User: How can a nanobody grip a surface where greasy helical side chains lie among acidic groups and polar loops? The target is a putative XRE family transcriptional regulator from Streptococcus, possibly just one domain of it.

Target: MALDQFVAERIQTLRKDFHLTQEQLAEAAGLDVSSIAKIERGERSNIKVNTLEKIVDAFGLSMSTFFQQHVHDKDENASNDLSFEKFQKTLLRLSPEKRKEYLKLFEAIVNVESMQY

Starting nanobody: EVQLVESGGGLVQPGGSLTLSCAASGFISRIGFEAWYRQAPGKKRELVAGILGGRVTNYDDSVKGRFTISRDNAKNSVYLQMNSLRAEDTAVYYCARVVDGGGSGYSEVWGQGTLVTVSS

Backbone model:
């Protein structure tokens, strides 16, 4: 799964968990009313870091938490949804070149959070 | 740790009003999602109203126009103003807020609940 698709799905999951419409989240993030819908549909490739930061801030989360596991309802399995292990398996399905690019991006994100601490 | 304490529940006649309060203690950090839920006997807990970032509100259709959620940043408290109460509003009301857990993701913190009874 591509990083932009992962981010879009993560935003949608959190938005639904918080009982929000796409328009309500866009308002909270200070974005155009259609921005969340476009991101969730995959119509906006190359989401800018600043745009992602606004969305994550609107949820009241750190960027680190946005990329890590969260509490989920589980139907049958005692597995970790969106856990580090599931995310690693998703990365391993990518080509070696794309996986390397994504790991560099995630490292940069984590380093920014550490420096702000 | 963050703790939430609800208050303001009680017995009220149909058409009446109540204000619920949810005070948070031991905590000043990011303001994310805060909400009121309710659970009537024999039913699942359901969202009543939510507020994101202290300003963007969302309401269940059954309470729109009658209930108002709001936040007081100075007191770190969330309120639910309930007007035009009906028998079907009878439930235990819970406040909840999403707390950033850092390395383990986010979690929800819940209050103990406050009973609202609407009875003629």
């Amino acid at each position: 799964m591509a990083l932009d698709q992962f981010v879009a799905e993560r935003i949608q999951t959190l938005r639904k968990d918080f009982h929000l419409t796409q328009e309500q989240l866009a308002e909270a993030a200070g974005l155009d009313v259609s921005s969340i819908a476009k991101i969730e549909r995959g119509e906006r490739s190359n989401i800018k870091v600043n745009t992602l930061e606004k969305i994550v801030d609107a949820f009241g989360l750190s960027m680190s938490t946005f990329f890590q596991q969260h509490v989920h309802d589980k139907d049958e399995n005692a597995s970790n949804d969106l856990s580090f292990e599931k995310f690693q398996k998703t990365l391993l399905r990518l080509s070696p070149e794309k996986r390397k690019e994504y790991l560099k991006l995630f490292e940069a994100i984590v380093n920014v959070e550490s420096m702000q601490y | 740790e963050v703790q939430l304490v609800e208050s303001g529940g009680g017995l009220v006649q149909p058409g009446g009003s109540l204000t619920l309060s949810c005070a948070a203690s031991g905590f000043i950090s990011r303001i994310g999602f805060e909400a009121w839920y309710r659970q009537a006997p024999g039913k699942k807990r359901e969202l009543v109203a939510g507020i994101l970032g202290g300003r963007v509100t969302n309401y269940d259709d059954s309470v729109k126009g009658r209930f108002t959620i709001s936040r007081d940043n100075a007191k770190n408290s969330v309120y639910l103003q309930m007007n035009s109460l009906r028998a079907e509003d009878t439930a235990v009301y819970y406040c909840a807020r999403v707390v950033d857990g850092g390395g383990s993701g986010y979690s929800e913190v819940w209050g103990q609940g406050t009973l609202v009874t609407v009875s003629s």

Reply: It has to cover the nonpolar surface while finding partners for any polar groups it takes out of water. Every structure here, like every gain, loss or tie, is computed rather than measured. Numbering is sequential along each chain, with no antibody scheme. Edits are always in the binder, and the residues they contact are the target's.

User: What does Gly103His + Ser104Phe do?

Reply: Both original CDR3 residues only graze target Gln68. The variant ranks about the same as the start, which remains the reference, meaning the best design so far. His103 makes a backbone hydrogen bond to Gln68 and Phe104 meets Phe84, apparently without net benefit.

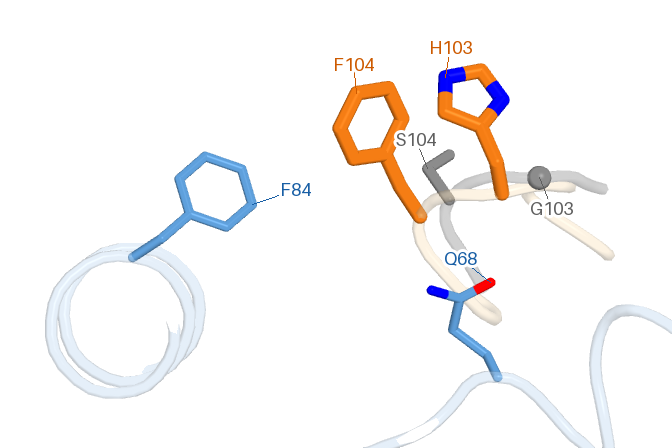
Gly103His + Ser104Phe is shown near target Gln68 and Phe84, with old side chains gray, new ones orange and target residues blue. Only one of the repeated predictions is pictured each time, with dashes for its possible hydrogen bonds; the text follows the consensus of the predictions, so the two can differ.

User: And Phe33Trp + Gly101Leu + Ser104Arg?

Reply: Phe33 in CDR1 rests on target Phe18 and His19, Gly101 has no steady partner, and Ser104 brushes Gln68. The combination is expected to help and becomes the reference. Trp33 lies against Phe18, Leu101 finds no lasting contact, and Arg104 skims Gln68, His70 and Leu82. Binder Tyr37 loses its hydrogen bond to His19, and binder Tyr106 trades Phe18 for Thr65. The broader ring at 33 may cover Phe18 better, but no single edit can be credited.

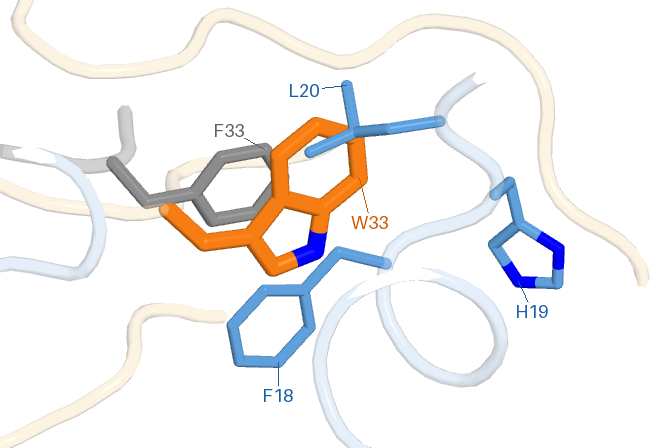
Phe33Trp is shown with target Phe18, His19 and Leu20.

User: What about Glu108Trp?

Reply: Glu108 in CDR3 has no consistent contact with the target. Predicted binding is stronger, and the edit is kept. Trp108 settles against target Asp17 and Phe18, while binder Tyr37 regains its bond to His19. The indole probably buries more of the Phe18 patch, and removing a negative charge near Asp17 may also contribute.

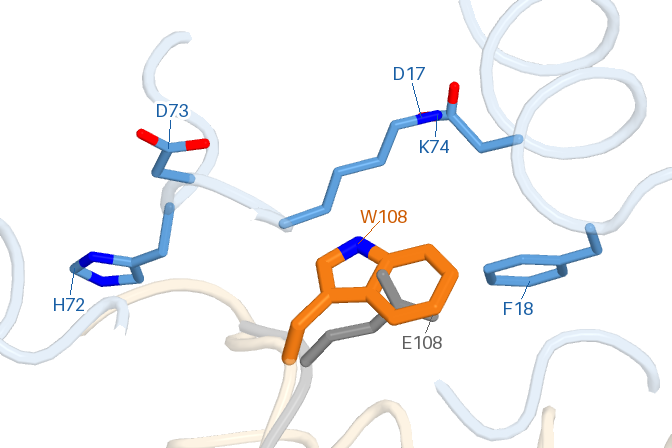
Glu108Trp is shown with target Asp17, Phe18 and His72 to Lys74.

User: How does Asn58Ser + Tyr106Leu fare?

Reply: Asn58 in CDR2 hydrogen-bonds to the backbone of target His19 and touches Gln24, while Tyr106 in CDR3 contacts Leu14, Leu61 and Thr65. This variant ranks better, so both edits join the reference. Ser58 keeps the His19 bond. Leu106 sits against Leu61 and Val71 and pairs its backbone with those of His70 and His72. Binder Trp108 also pairs with His72, and binder Trp110 bonds to the Asp73 backbone. The smaller leucine may let this target loop lie along CDR3 like a neighbouring strand, though the two edits are not separated.

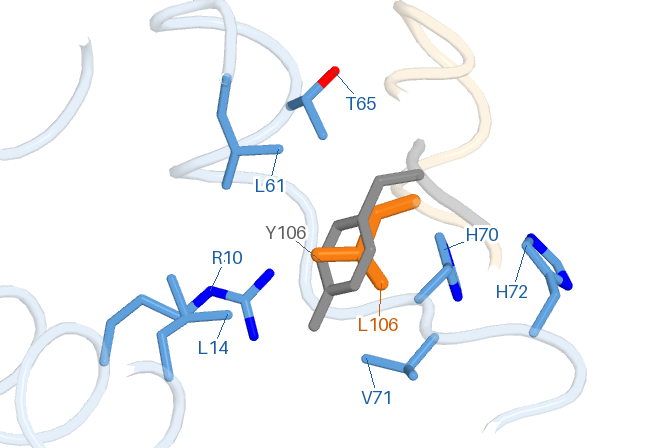
Tyr106Leu is shown with target Leu14, Leu61, Thr65 and His70 to His72.

User: What happens with Leu52Trp + Ser107Phe?

Reply: Leu52 in CDR2 nestles among target Leu20, Ala58 and Phe59, and Ser107 in CDR3 touches His72. The pair is expected to hurt badly and is dropped. Trp52 adds Phe18 and Phe107 adds Leu82 and Glu85, but binder Arg55 loses its bond to the Glu27 backbone and binder Tyr37 fits less closely on His19. Tryptophan may be too bulky for the leucine's niche, although Phe107 could share the blame.

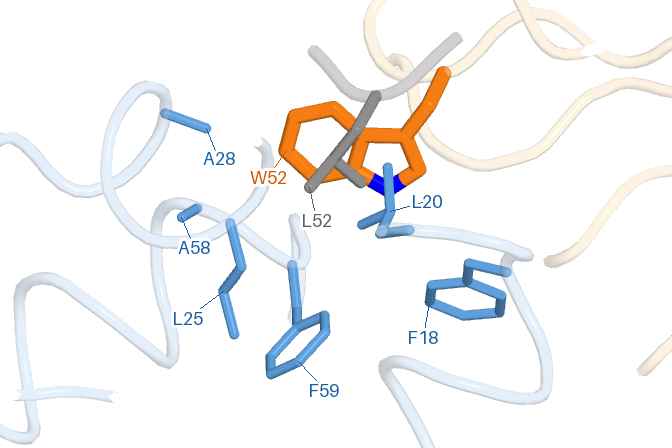
Leu52Trp is shown with target Phe18, Leu20, Ala58 and Phe59.

User: And Trp33Phe + Gly103Leu + Leu106Tyr?

Reply: In the reference, Trp33 covers target Phe18 and His19, the Gly103 backbone bonds to Gln68, and Leu106 contacts Leu61 and the His70 to His72 stretch. Predicted binding is much weaker, so the reference stands. Leu103 loses the Gln68 bond. Tyr106 reaches Leu14 and Asp17 but no longer pairs with His70, and binder Trp108 loses its pairing with His72. With two kept edits reversed, this fits the idea that backbone pairing matters, but Leu103 clouds the comparison.

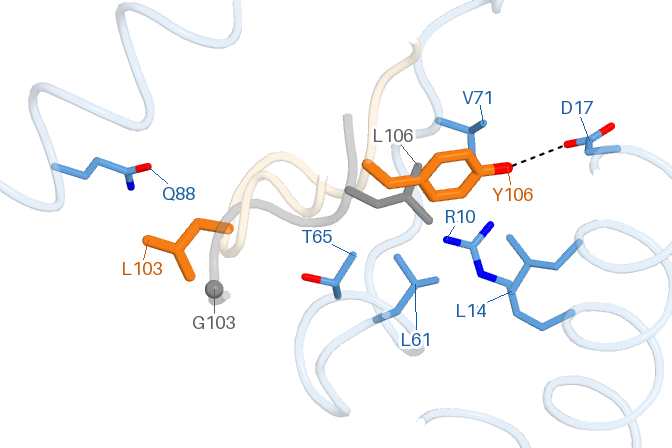
Gly103Leu + Leu106Tyr is shown with target Leu14, Asp17, Leu61, Val71 and Gln88.

User: What does Ile31Ser + Asp100Met + Arg104Asn do?

Reply: Ile31 in CDR1 grazes target Gly60. Asp100 in CDR3 touches Leu61 and hydrogen-bonds to Ser62 and Thr65. Arg104 makes a backbone bond to His72, with its charge close to that of Lys89. The variant ranks far worse and is set aside. Ser31 has no steady contact, the Asn104 backbone bonds to Gln68 instead, and Met100 touches Leu61 and Ser62 without hydrogen bonds. Binder Gly102 also loses its bond to Thr65. Losing the aspartate's polar network is a likely cause, as methionine cannot reproduce it.

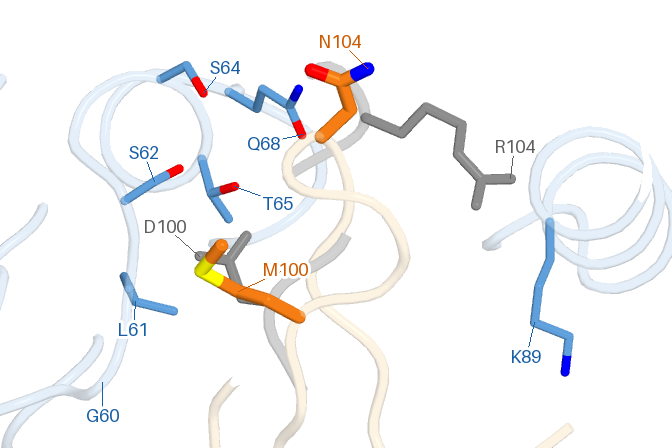
Asp100Met + Arg104Asn is shown with target Leu61, Ser62, Thr65, Gln68 and Lys89.

User: What about Ser107Arg alone?

Reply: Ser107 leans on target His72. Predicted binding is essentially unchanged, and serine stays. Arg107 keeps that contact and adds a salt bridge to Asp73, which perhaps only repays the cost of taking both charges out of water.

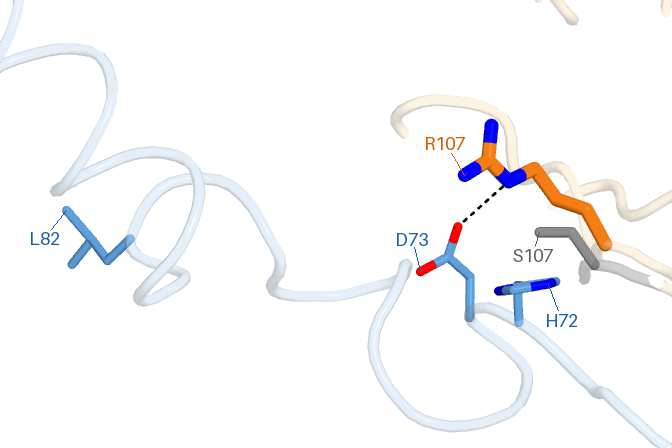
Ser107Arg is shown with target His72, Asp73 and Leu82.

User: How does Arg30Tyr + Trp33Arg + Gly103Ser compare?

Reply: Arg30 in CDR1 lies along target Gly60, Leu61 and Ser62, Trp33 covers Phe18 and His19, and Gly103 bonds to Gln68. This is expected to be a much weaker binder and is not kept. The pose shifts, with Tyr30 bonding to the Phe59 backbone, Arg33 to the backbones of Phe18 and His19, and Ser103 losing contact. Binder Leu47, Arg55 and Val56 each give up an interaction. Placing a charge on the aromatic patch may be what unsettles the interface.

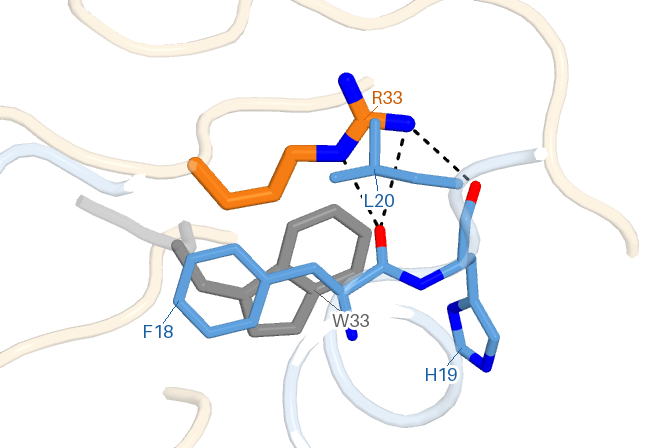
Trp33Arg is shown with target Phe18, His19 and Leu20.

User: And Arg30Lys + Gly103Ser?

Reply: Arg30 again starts along target Gly60 to Ser62, with Gly103 bonded to Gln68. The variant ranks level with the reference, which is retained. Lys30 forms a salt bridge with Asp57 and bonds to the Leu61 backbone, while Ser103 only brushes Gln68. Serine seems tolerable at 103, which points to the CDR1 edits as the trouble in the previous variant.

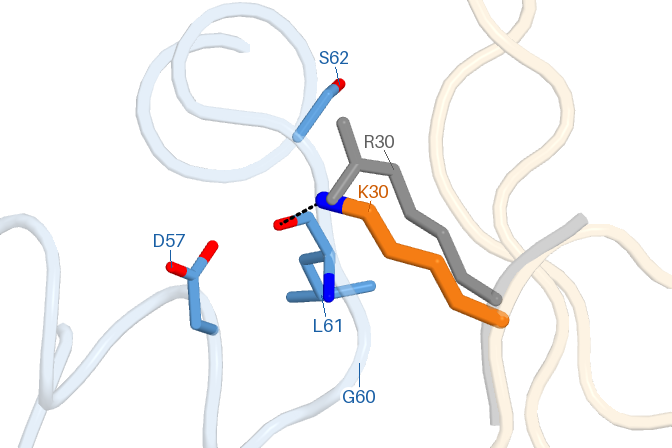
Arg30Lys is shown with target Asp57 and Gly60 to Ser62.

User: What does Arg55Trp do?

Reply: Arg55 in CDR2 hydrogen-bonds to the backbones of target Glu27 and Ala28. The edit is expected to be neutral and is not adopted. Trp55 rests on the same residues, so surface contact plausibly makes up for the lost bonds.

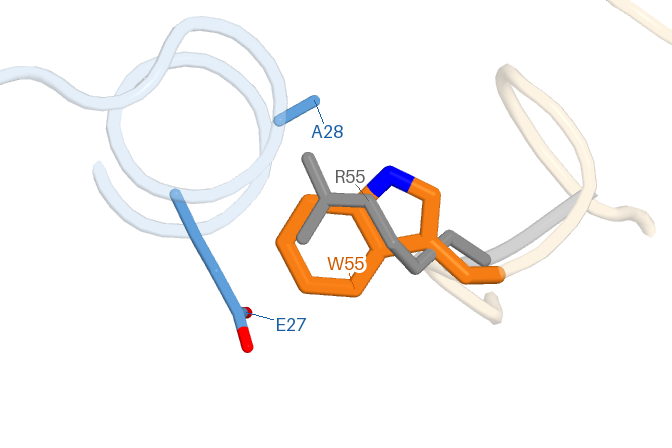
Arg55Trp is shown with target Glu27 and Ala28.

User: And Ser107Met?

Reply: Ser107 touches target His72. Predicted binding stays about the same, as does the reference. Met107 reaches Lys74 as well, but binder Trp108 loses its own contact there, suggesting an even trade.

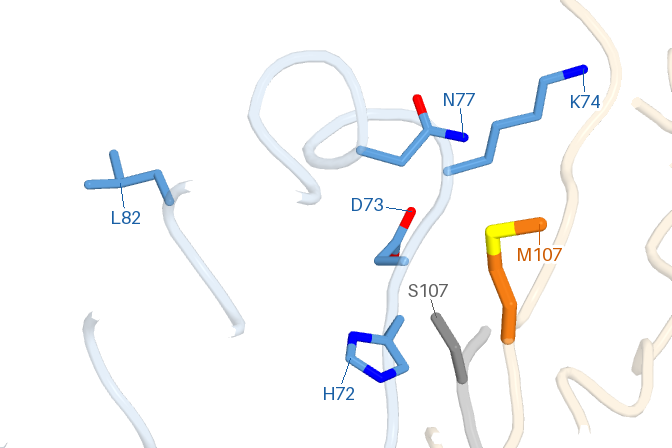
Ser107Met is shown with target His72, Asp73 and Lys74.

User: What about Arg30Ser?

Reply: Arg30 stretches across target Gly60 to Ser62. The variant ranks about equal, and arginine is retained. Ser30 touches Gly60 and bonds to its backbone, so neither length nor positive charge appears essential here.

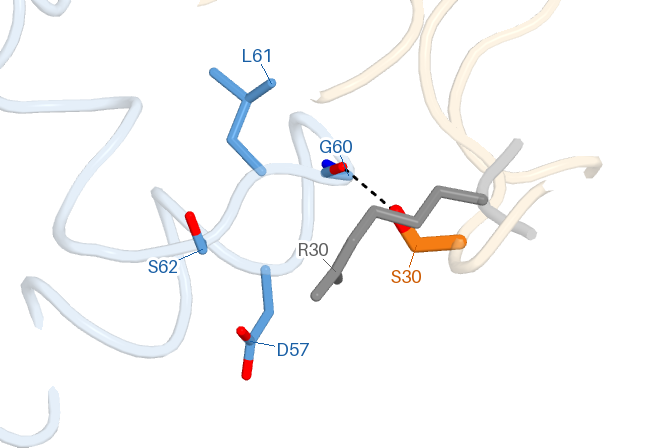
Arg30Ser is shown with target Asp57 and Gly60 to Ser62.

User: How does Trp33Ile + Val56Ser + Arg104Val fare?

Reply: Trp33 covers target Phe18 and His19, Val56 in CDR2 sits on Gln24, Glu27 and Ala28, and the Arg104 backbone bonds to His72. These edits are expected to hurt greatly and are discarded. Ile33 contacts Phe18 and Leu20 but leaves His19, Ser56 bonds to Gln24 and Glu27 but leaves Ala28, and Val104 meets Gln88 without the His72 bond. Binder Leu106 loses its hold on His70 and Val71. The new polar bonds probably cannot offset reduced nonpolar cover and a looser loop.

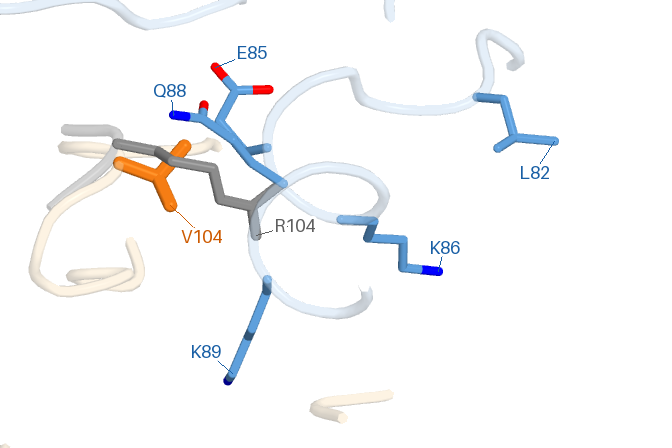
Arg104Val is shown with target Leu82, Glu85, Gln88 and Lys89.

User: What happens with Ser29Phe + Val98Ala + Trp108Asp?

Reply: Ser29 in CDR1 has no regular partner, and Val98 in CDR3 touches target Phe18. Trp108 spans Asp17, Phe18, Asp73 and Lys74 while pairing with the His72 backbone. Predicted binding is far weaker, and the reference holds. Phe29 finds no partner either, Ala98 still meets Phe18, and Asp108 merely grazes Asp73. Backbone bonds from binder Arg104 to His72 and from Leu106 to His70 also disappear. The likeliest reading is that a carboxylate near two target aspartates is a poor substitute for a bridging indole, though Ala98 may contribute.

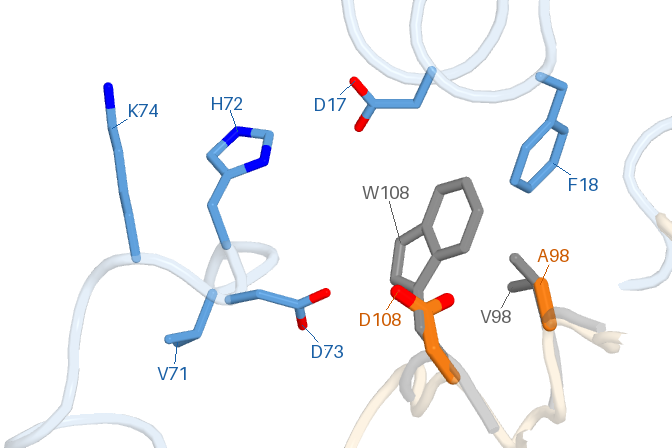
Val98Ala + Trp108Asp is shown with target Asp17, Phe18 and Val71 to Lys74.

User: And Gly32Met + Trp33Tyr?

Reply: Gly32 in CDR1 lightly touches target Phe59 and Gly60, beside Trp33 on Phe18 and His19. The variant ranks much worse and is not carried forward. Met32 reaches Phe18 and Leu61, while Tyr33 touches Phe18 and bonds to its backbone but leaves His19. Binder Arg30, Tyr37 and Leu52 lose close contact with Gly60, His19 and Ala58, respectively. Crowding at 32, the smaller ring at 33, or both could explain it.

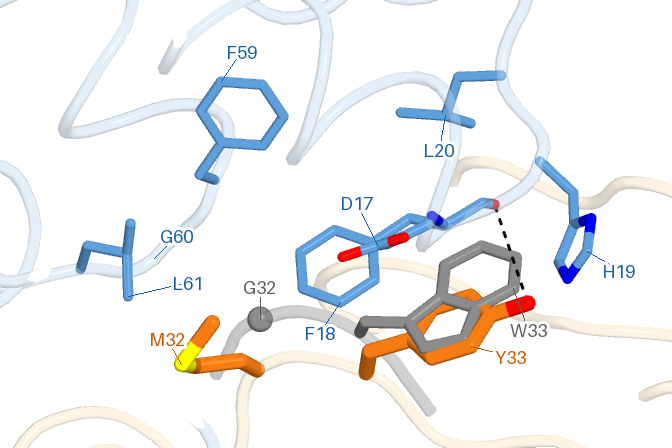
Gly32Met + Trp33Tyr is shown with target Phe18, His19 and Phe59 to Leu61.

User: Which design comes out best overall?

Reply: The one carrying Phe33Trp + Asn58Ser + Gly101Leu + Ser104Arg + Tyr106Leu + Glu108Trp. It is expected to be a much stronger binder than the start, and its interface is modelled with confidence.

Final nanobody: EVQLVESGGGLVQPGGSLTLSCAASGFISRIGWEAWYRQAPGKKRELVAGILGGRVTSYDDSVKGRFTISRDNAKNSVYLQMNSLRAEDTAVYYCARVVDLGGRGLSWVWGQGTLVTVSS

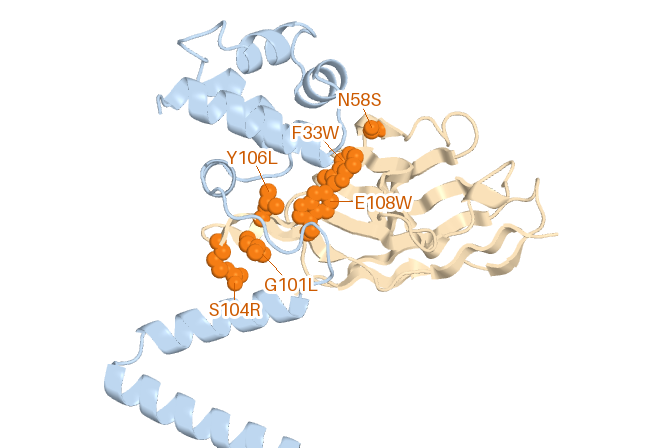
The final complex is shown with the target pale blue, the binder pale orange and side chains that differ from the start as orange spheres.

User: So what does this target want from a binder?

Reply: The predictions favor broad nonpolar cover around target Phe18 and His19, supplied by binder Trp33, Val98 and Trp108 with framework Tyr37 and Leu47. Only Trp108 has a benefit shown in isolation, but every variant replacing Trp33 ranks far worse, always alongside other edits. They also favor moderately sized aliphatic side chains at binder 52, 56 and 106, an aspartate at 100 to accept hydrogen bonds from target Ser62 and Thr65, and a CDR3 backbone able to pair with target His70 and His72.

Binder positions 30, 55 and 107 tolerate some variety, and new salt bridges from 30 or 107 bring no predicted gain. With the caution that combined edits require, the predictions argue against charge at 33, acid at 108, added bulk at 32 or 52, and a nonpolar residue at 100.